The target is the ATP-dependent Clp protease adapter protein ClpS from Desulfotalea psychrophila: MTEDKQQSDSATIDDIETREPPMYRVLIHNDDYTSMDFVVAILMQIFSKTEAVAEEIMLTVHSSEVGVAGLYTHEIAETKVAIVHQLAEQNEFPLRCSLEKE

The starting binder is an antibody Fv: VH: QITLKESGPTLVKPTQTLTLTCTFSGFSLSISSLVVSWIRQPPGKALEWLALINSDDNQHNNPSLKSRLTVTKDTSKNQVVLTMTNMDPVDTATYYCARVARGKRFDYWGQGTLVTVSS VL: DIQMTQSPSSLSTSVGDRVTITCRASQGILKDLAWYQQKPGKAPKLLIYEASTLQSGVASRFSGSGSGTDFTFTISSLQPEDVATYFCQQGLWAPWTFGQGTKLEIK

In silico complex, binder last:
Amino acid sequence: MTEDKQQSDSATIDDIETREPPMYRVLIHNDDYTSMDFVVAILMQIFSKTEAVAEEIMLTVHSSEVGVAGLYTHEIAETKVAIVHQLAEQNEFPLRCSLEKE
Amino acid sequence: QITLKESGPTLVKPTQTLTLTCTFSGFSLSISSLVVSWIRQPPGKALEWLALINSDDNQHNNPSLKSRLTVTKDTSKNQVVLTMTNMDPVDTATYYCARVARGKRFDYWGQGTLVTVSS
Amino acid sequence: DIQMTQSPSSLSTSVGDRVTITCRASQGILKDLAWYQQKPGKAPKLLIYEASTLQSGVASRFSGSGSGTDFTFTISSLQPEDVATYFCQQGLWAPWTFGQGTKLEIK
Repeated sequence: MTEDKQQSDSATIDDIETREPPMYRVLIHNDDYTSMDFVVAILMQIFSKTEAVAEEIMLTVHSSEVGVAGLYTHEIAETKVAIVHQLAEQNEFPLRCSLEKE
Repeated sequence: QITLKESGPTLVKPTQTLTLTCTFSGFSLSISSLVVSWIRQPPGKALEWLALINSDDNQHNNPSLKSRLTVTKDTSKNQVVLTMTNMDPVDTATYYCARVARGKRFDYWGQGTLVTVSS
Repeated sequence: DIQMTQSPSSLSTSVGDRVTITCRASQGILKDLAWYQQKPGKAPKLLIYEASTLQSGVASRFSGSGSGTDFTFTISSLQPEDVATYFCQQGLWAPWTFGQGTKLEIK
């Protein structure tokens, strides 16, 4: 457990549960129009995946209709989803991401 | 069998607006589900992507020409229309319409129409 | 914008020869590259997409390879009907751009 700023230097009674922010999975969804390489590029550039891992996730999206792009705090996950949607729109792909609380 | 055909004027004067129509046939479904692109080729030069209109009727234009281009879809006539304003002699080219396949590749092309811009 | 540079700009060779044309992207495009054939007075015809996938109905003597920035198009045994200009095209990032073309002739 991580903690906020505690005064536990001499006493265990003041031990306060550390706060971990809620984490969210970013999901990438399959569609019939988005190129497979666009999905790989998104995973590399926005989600910092290596090409090999990005390709594996892309194949999972294609075969299983959804893949996990990463795990982030709520604000970071929302920002990444927004960036993905903006890039998809700029390139005329209907690619969609969503969030799922862990 | 999908067939695309461009139609419109072959001679346009500088500053005039060009309107080209792409007519589709051989679709079992309405063109509303298609992504259609306009591409031009000046004589002896490379192909240049101009614009597209996707299945939700949003258009996207090549930034180099952005304010000059409008693309619309008329599903009742199976037509996609390109409007290009303020024509100049450098816009002389063969204009093609094409279907956009998955990704951004152009798998069916019209025959093309040569548009000459001169006074 | 991603520039697509082809080499050579023209090529003259004999029926039955192996033909190789290269295409270089100014930045990485993974495998999102297509090859087109254009005969005089005609529209382009898609031959290959995703760098190496042959379009349906296209003769097997045509092939492609590469990824990233460097791509190769090959005709294994040139036929008379292959006289044309050949273009590469990247489809990854807008605006989608074409190479300047390679004019192929028979000696």

The site combines the target's loop residues Asn30 to Ser35, Glu92 and Phe93 with helical residues including Asp37, Phe38, Val40, Ala41, Glu89 and Asn91. Numbering runs sequentially along each chain and follows no antibody scheme. Every structure and binding outcome here comes from computation rather than experiment. Each design is compared with the parent sequence, the best one so far.

Problem: Heavy-chain His60 hydrogen-bonds to and rests against target Glu92. Could you say whether histidine 60 to arginine is a favourable change?

Solution: No, it is predicted to be unfavourable, and histidine stays. The complex can no longer be modelled with confidence. Arginine might seem a natural partner for glutamate, but this position may suit a flat ring better than a long, flexible cation.

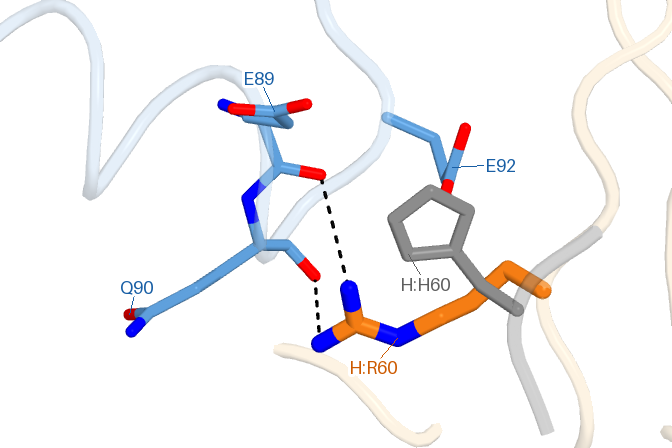
Heavy-chain histidine 60 (gray) to arginine (orange), with target Glu89, Gln90 and Glu92 (blue). In every panel, a dashed line is a polar contact in that particular model; only those that persist from model to model count as bonds in the text.

Problem: Heavy-chain Val35 has no consistent contact with the target. Does valine 35 to isoleucine favour or disfavour binding?

Solution: It does neither in the prediction, so the parent sequence stands. Isoleucine reaches target Tyr33. Elsewhere, light-chain Lys31 gains a salt bridge to target Glu55, while light-chain Glu50 approaches target Asp37, a repulsion that may offset the gains.

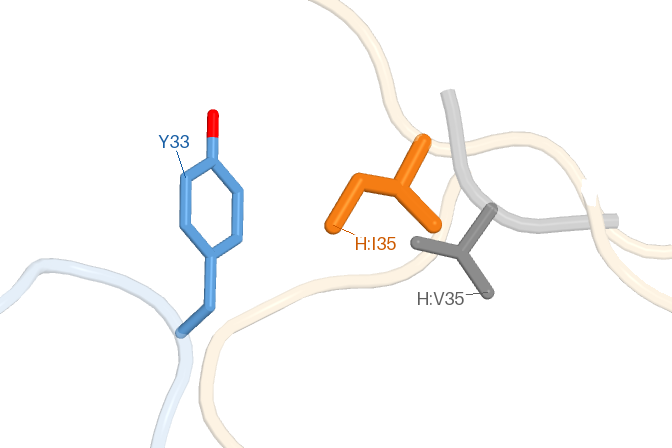
Heavy-chain valine 35 to isoleucine, with target Tyr33.

Problem: Heavy-chain Lys104 hydrogen-bonds to the backbone of target Asn91 and Glu92 and lies against Phe93. Does lysine 104 to arginine leave the target bound more firmly?

Solution: No, it is predicted to be bound less firmly, and lysine stays. No reliable binding arrangement emerges. The charge is conserved, so arginine's longer reach may be the difficulty.

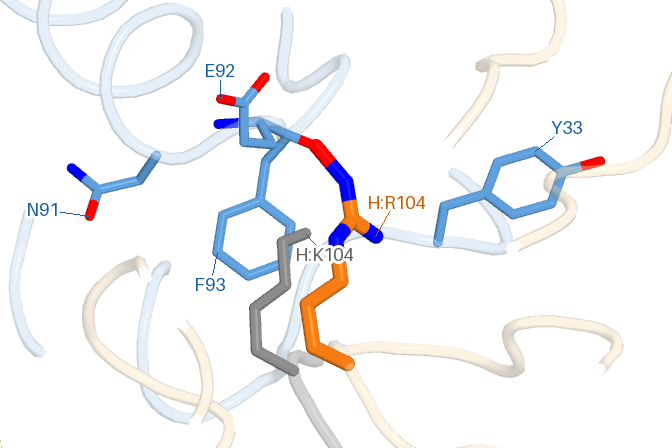
Heavy-chain lysine 104 to arginine, with target Tyr33, Asn91, Glu92 and Phe93.

Problem: Heavy-chain Arg102 hydrogen-bonds to the backbone of target Asp31 and Thr34 and presses against Asp32 and Tyr33 between them. Would arginine 102 to asparagine be worth keeping?

Solution: No, predicted binding declines sharply. The antibody's placement becomes uncertain, leaving no new contacts to interpret. This parent sequence may depend heavily on arginine's hold on the loop.

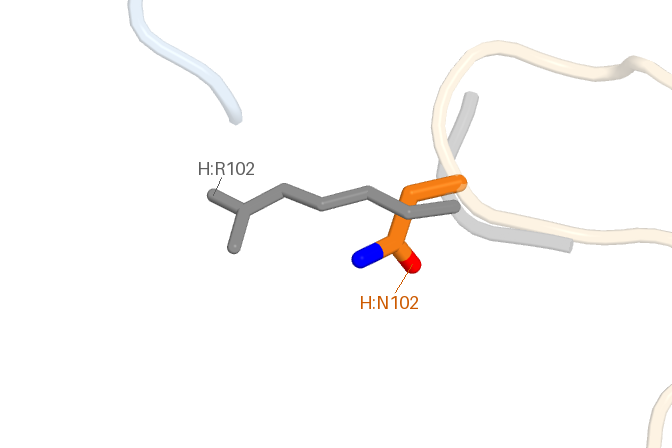
Heavy-chain arginine 102 to asparagine, with the old binder overlaid on the new pose.

Problem: Heavy-chain Gln59 only grazes target Glu92. What happens to affinity when glutamine 59 to arginine is introduced?

Solution: Predicted affinity rises, and the change joins the parent sequence. Arginine also just brushes Glu92, so contacts do not explain the gain. Longer-range attraction to this acidic surface is one possibility.

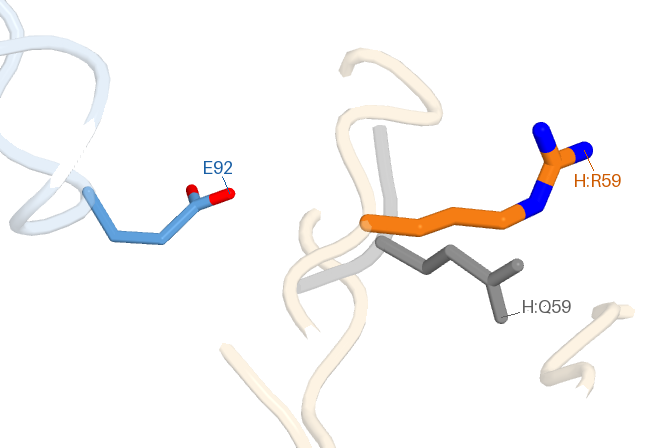
Heavy-chain glutamine 59 to arginine, with target Glu92.

Problem: Heavy-chain Ser33 touches target Tyr33, while light-chain Asp32 sits against target Asp37 and hydrogen-bonds to it through its own backbone. Should the pairing of heavy-chain serine 33 to leucine with light-chain aspartate 32 to serine be avoided?

Solution: No, it boosts predicted binding, and both changes are carried forward. The leucine contacts target Tyr33 and Pro94. The new serine keeps the backbone bond to target Asp37 and adds a side-chain hydrogen bond. Replacing a repelling carboxylate with a hydroxyl plausibly helps, as may the larger nonpolar contact, but neither change is tested alone.

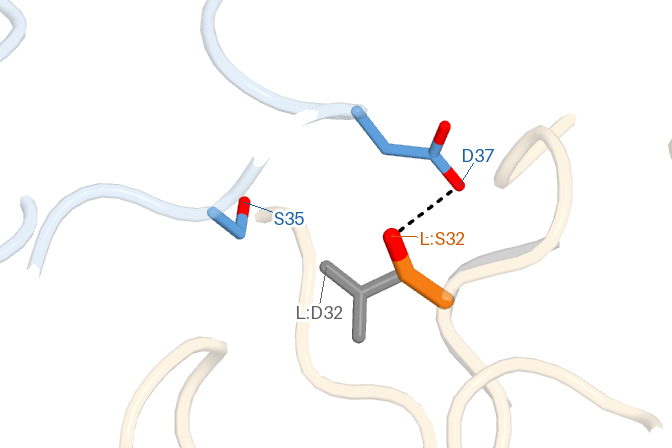
Light-chain aspartate 32 to serine, with target Ser35 and Asp37.

Problem: Heavy-chain Arg102 now lies against target Asp32 and Tyr33, and the backbone of light-chain Ala94 hydrogen-bonds to target Asn91. Is it favourable to combine arginine 102 to lysine with alanine 94 to serine?

Solution: The pair is predicted to be neutral and is not adopted. Both new residues keep the old contacts, which probably explains the similar result, although heavy-chain Ser32 gains a hydrogen bond to target Tyr33.

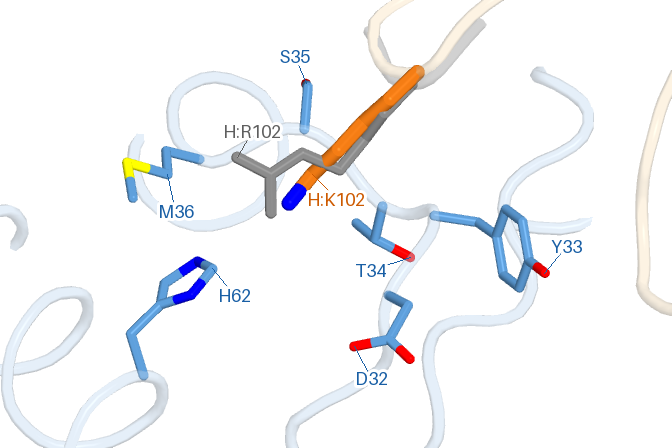
Heavy-chain arginine 102 to lysine, with target Asp32 to Met36 and His62.

Problem: With heavy-chain Arg102 still against target Asp32 and Tyr33, does arginine 102 to lysine alone favour or disfavour binding?

Solution: It is computed to do neither, and arginine stays. Lysine touches only target Tyr33. Heavy-chain Ser32 again bonds to that tyrosine, while heavy-chain Lys104 loses its contacts with target Glu92, so gains and losses may cancel.

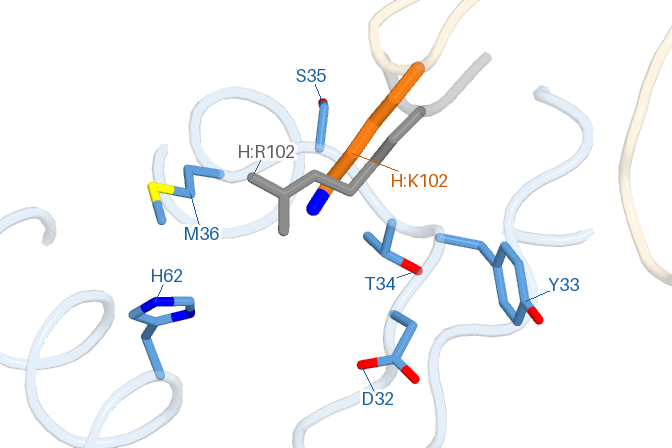
Heavy-chain arginine 102 to lysine, with target Asp32 to Met36 and His62.

Problem: Heavy-chain Val35 still lacks a steady contact, and light-chain Trp96 leans on target Asn91. Do valine 35 to isoleucine and tryptophan 96 to isoleucine together leave the target bound more firmly?

Solution: Yes, more firmly in the model, and both enter the parent sequence. Heavy-chain Ile35 takes over from heavy-chain Leu33 in packing against target Tyr33, while light-chain Ile96 makes no lasting contact. Target Glu92 gains a contact with heavy-chain Trp49 and now forms a salt bridge with heavy-chain Lys104. Since Ile35 alone is neutral in an earlier background, removing the bulky tryptophan may let the interface resettle, though that change is never isolated.

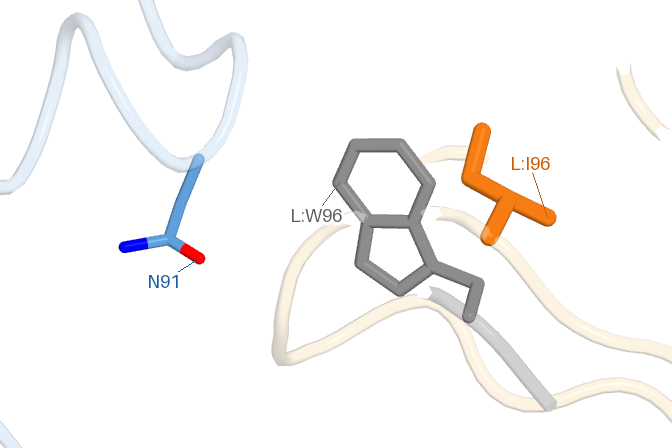
Light-chain tryptophan 96 to isoleucine, with target Asn91.

Problem: Besides its salt bridge to target Glu92, heavy-chain Lys104 bonds to the backbone of target Asn91 and touches Phe93. Would lysine 104 to histidine be worth keeping?

Solution: Not especially; predicted binding barely changes, and lysine stays. Histidine rests against target Glu92 and Phe93 and bonds to the Glu92 backbone. A new salt bridge between heavy-chain Asp56 and target Arg96 may compensate for the one lost.

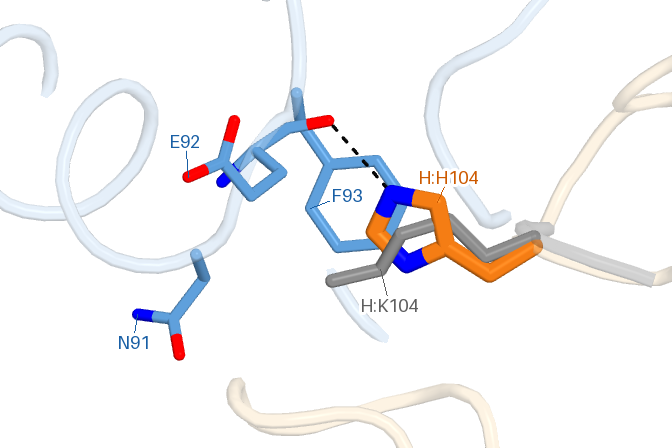
Heavy-chain lysine 104 to histidine, with target Asn91, Glu92 and Phe93.

Problem: In this parent sequence, heavy-chain Arg102 bonds to the backbone of target Asp31 and Thr34 and touches target Asp32 and Tyr33. What happens to affinity with arginine 102 to threonine?

Solution: Predicted affinity falls, and the change is dropped. Threonine still touches target Tyr33 but bonds only to the backbone of target Asp32, and heavy-chain Leu33 loses its backbone bond to that tyrosine. A short, branched side chain may engage this loop less fully.

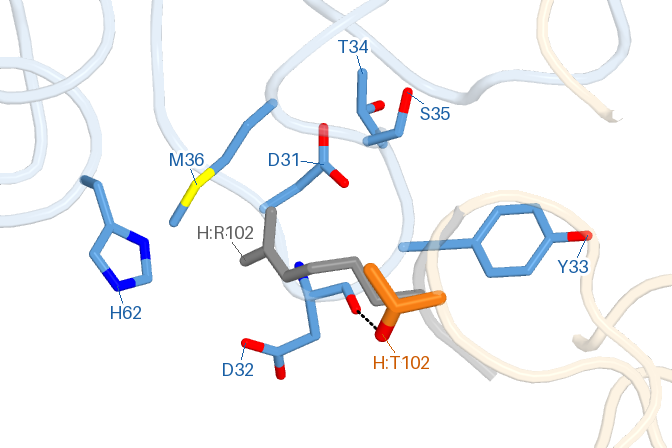
Heavy-chain arginine 102 to threonine, with target Asp31 to Met36 and His62.

Problem: Light-chain Ala94 touches target Asn91 and bonds to it through its own backbone. Should alanine 94 to serine be avoided?

Solution: No, it boosts predicted binding and is kept. Serine preserves both contacts and adds a hydrogen bond to target Glu92, while heavy-chain His60 gains one to the backbone of target Glu89. The serine's extra bond is a likely contributor, as it is absent from the earlier, neutral design containing this change.

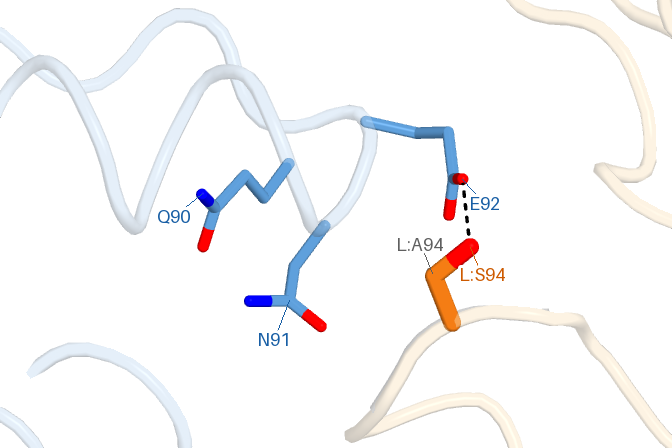
Light-chain alanine 94 to serine, with target Gln90, Asn91 and Glu92.

Problem: Heavy-chain His60 now lies against target Glu89 and Glu92 and bonds to the Glu89 backbone. Is histidine 60 to tyrosine a favourable change?

Solution: It is predicted to be neither favourable nor harmful, so histidine stays. Tyrosine touches both glutamates and hydrogen-bonds to target Glu89, although heavy-chain Asn58 loses its own bond there. One polar ring can apparently stand in for another.

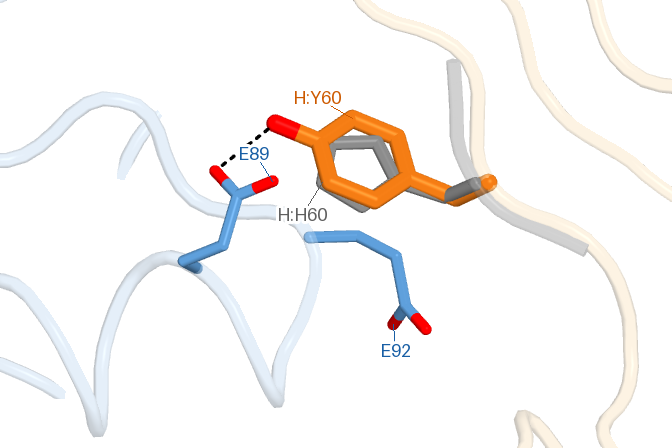
Heavy-chain histidine 60 to tyrosine, with target Glu89 and Glu92.

Problem: Heavy-chain Asn58 hydrogen-bonds to target Glu89, and heavy-chain Arg102 holds the target loop from Asp31 to Thr34. Does combining asparagine 58 to isoleucine with arginine 102 to asparagine favour or disfavour binding?

Solution: It does neither in the prediction, and the parent sequence stands. The isoleucine makes no steady contact. The new asparagine touches target Tyr33 and bonds to the backbone of target Asp32, Tyr33 and Thr34. Given its large predicted cost in the starting binder, the remodelled interface may now hold it where its amide can reach the loop, though a contribution from the isoleucine cannot be excluded.

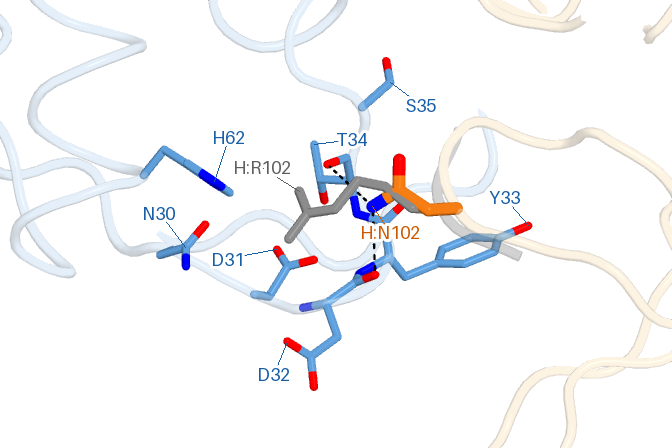
Heavy-chain arginine 102 to asparagine, with target Asn30 to Ser35 and His62.

The best design carries heavy-chain Leu33, Ile35 and Arg59 with light-chain Ser32, Ser94 and Ile96. Its interface is modelled confidently, and it is predicted to bind far better than the starting binder.

Its sequence is: VH: QITLKESGPTLVKPTQTLTLTCTFSGFSLSISLLIVSWIRQPPGKALEWLALINSDDNRHNNPSLKSRLTVTKDTSKNQVVLTMTNMDPVDTATYYCARVARGKRFDYWGQGTLVTVSS VL: DIQMTQSPSSLSTSVGDRVTITCRASQGILKSLAWYQQKPGKAPKLLIYEASTLQSGVASRFSGSGSGTDFTFTISSLQPEDVATYFCQQGLWSPITFGQGTKLEIK

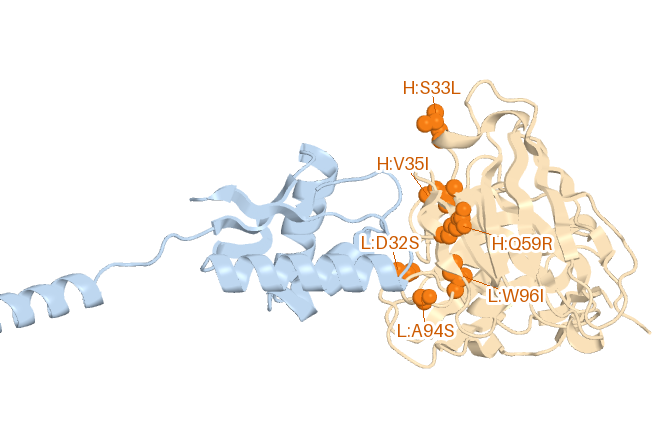
The final complex, with the target pale blue, the binder pale orange and the side chains that differ from the start as orange spheres.

The predictions favour a binder that grips both target loops and the helix carrying Asp37. Around target Tyr33, heavy-chain Leu33 and Gly103 supply backbone hydrogen bonds, and heavy-chain Ile35 adds nonpolar contact. Arginine is the dependable choice at heavy-chain 102. Lysine is tolerated there, threonine is disfavoured, and asparagine is tolerated only in a later, paired design.

Around target Glu89 to Phe93, the models favour a polar ring at heavy-chain 60, lysine or histidine at heavy-chain 104, and serine at light-chain 94 when it can reach target Glu92. Isoleucine is preferred to tryptophan at light-chain 96, at least together with heavy-chain Ile35. On the helix, nonpolar light-chain Leu30, Leu92 and Trp93 cover target Phe38, Val40 and Ala41, though no design tests them. A small hydrogen-bond donor at light-chain 32 appears to suit target Asp37 better than an acid does.

Although the site is acidic, the predictions argue against adding arginine indiscriminately: it helps at the fringe, at heavy-chain 59, but is best avoided at the close contacts made by heavy-chain 60 and 104.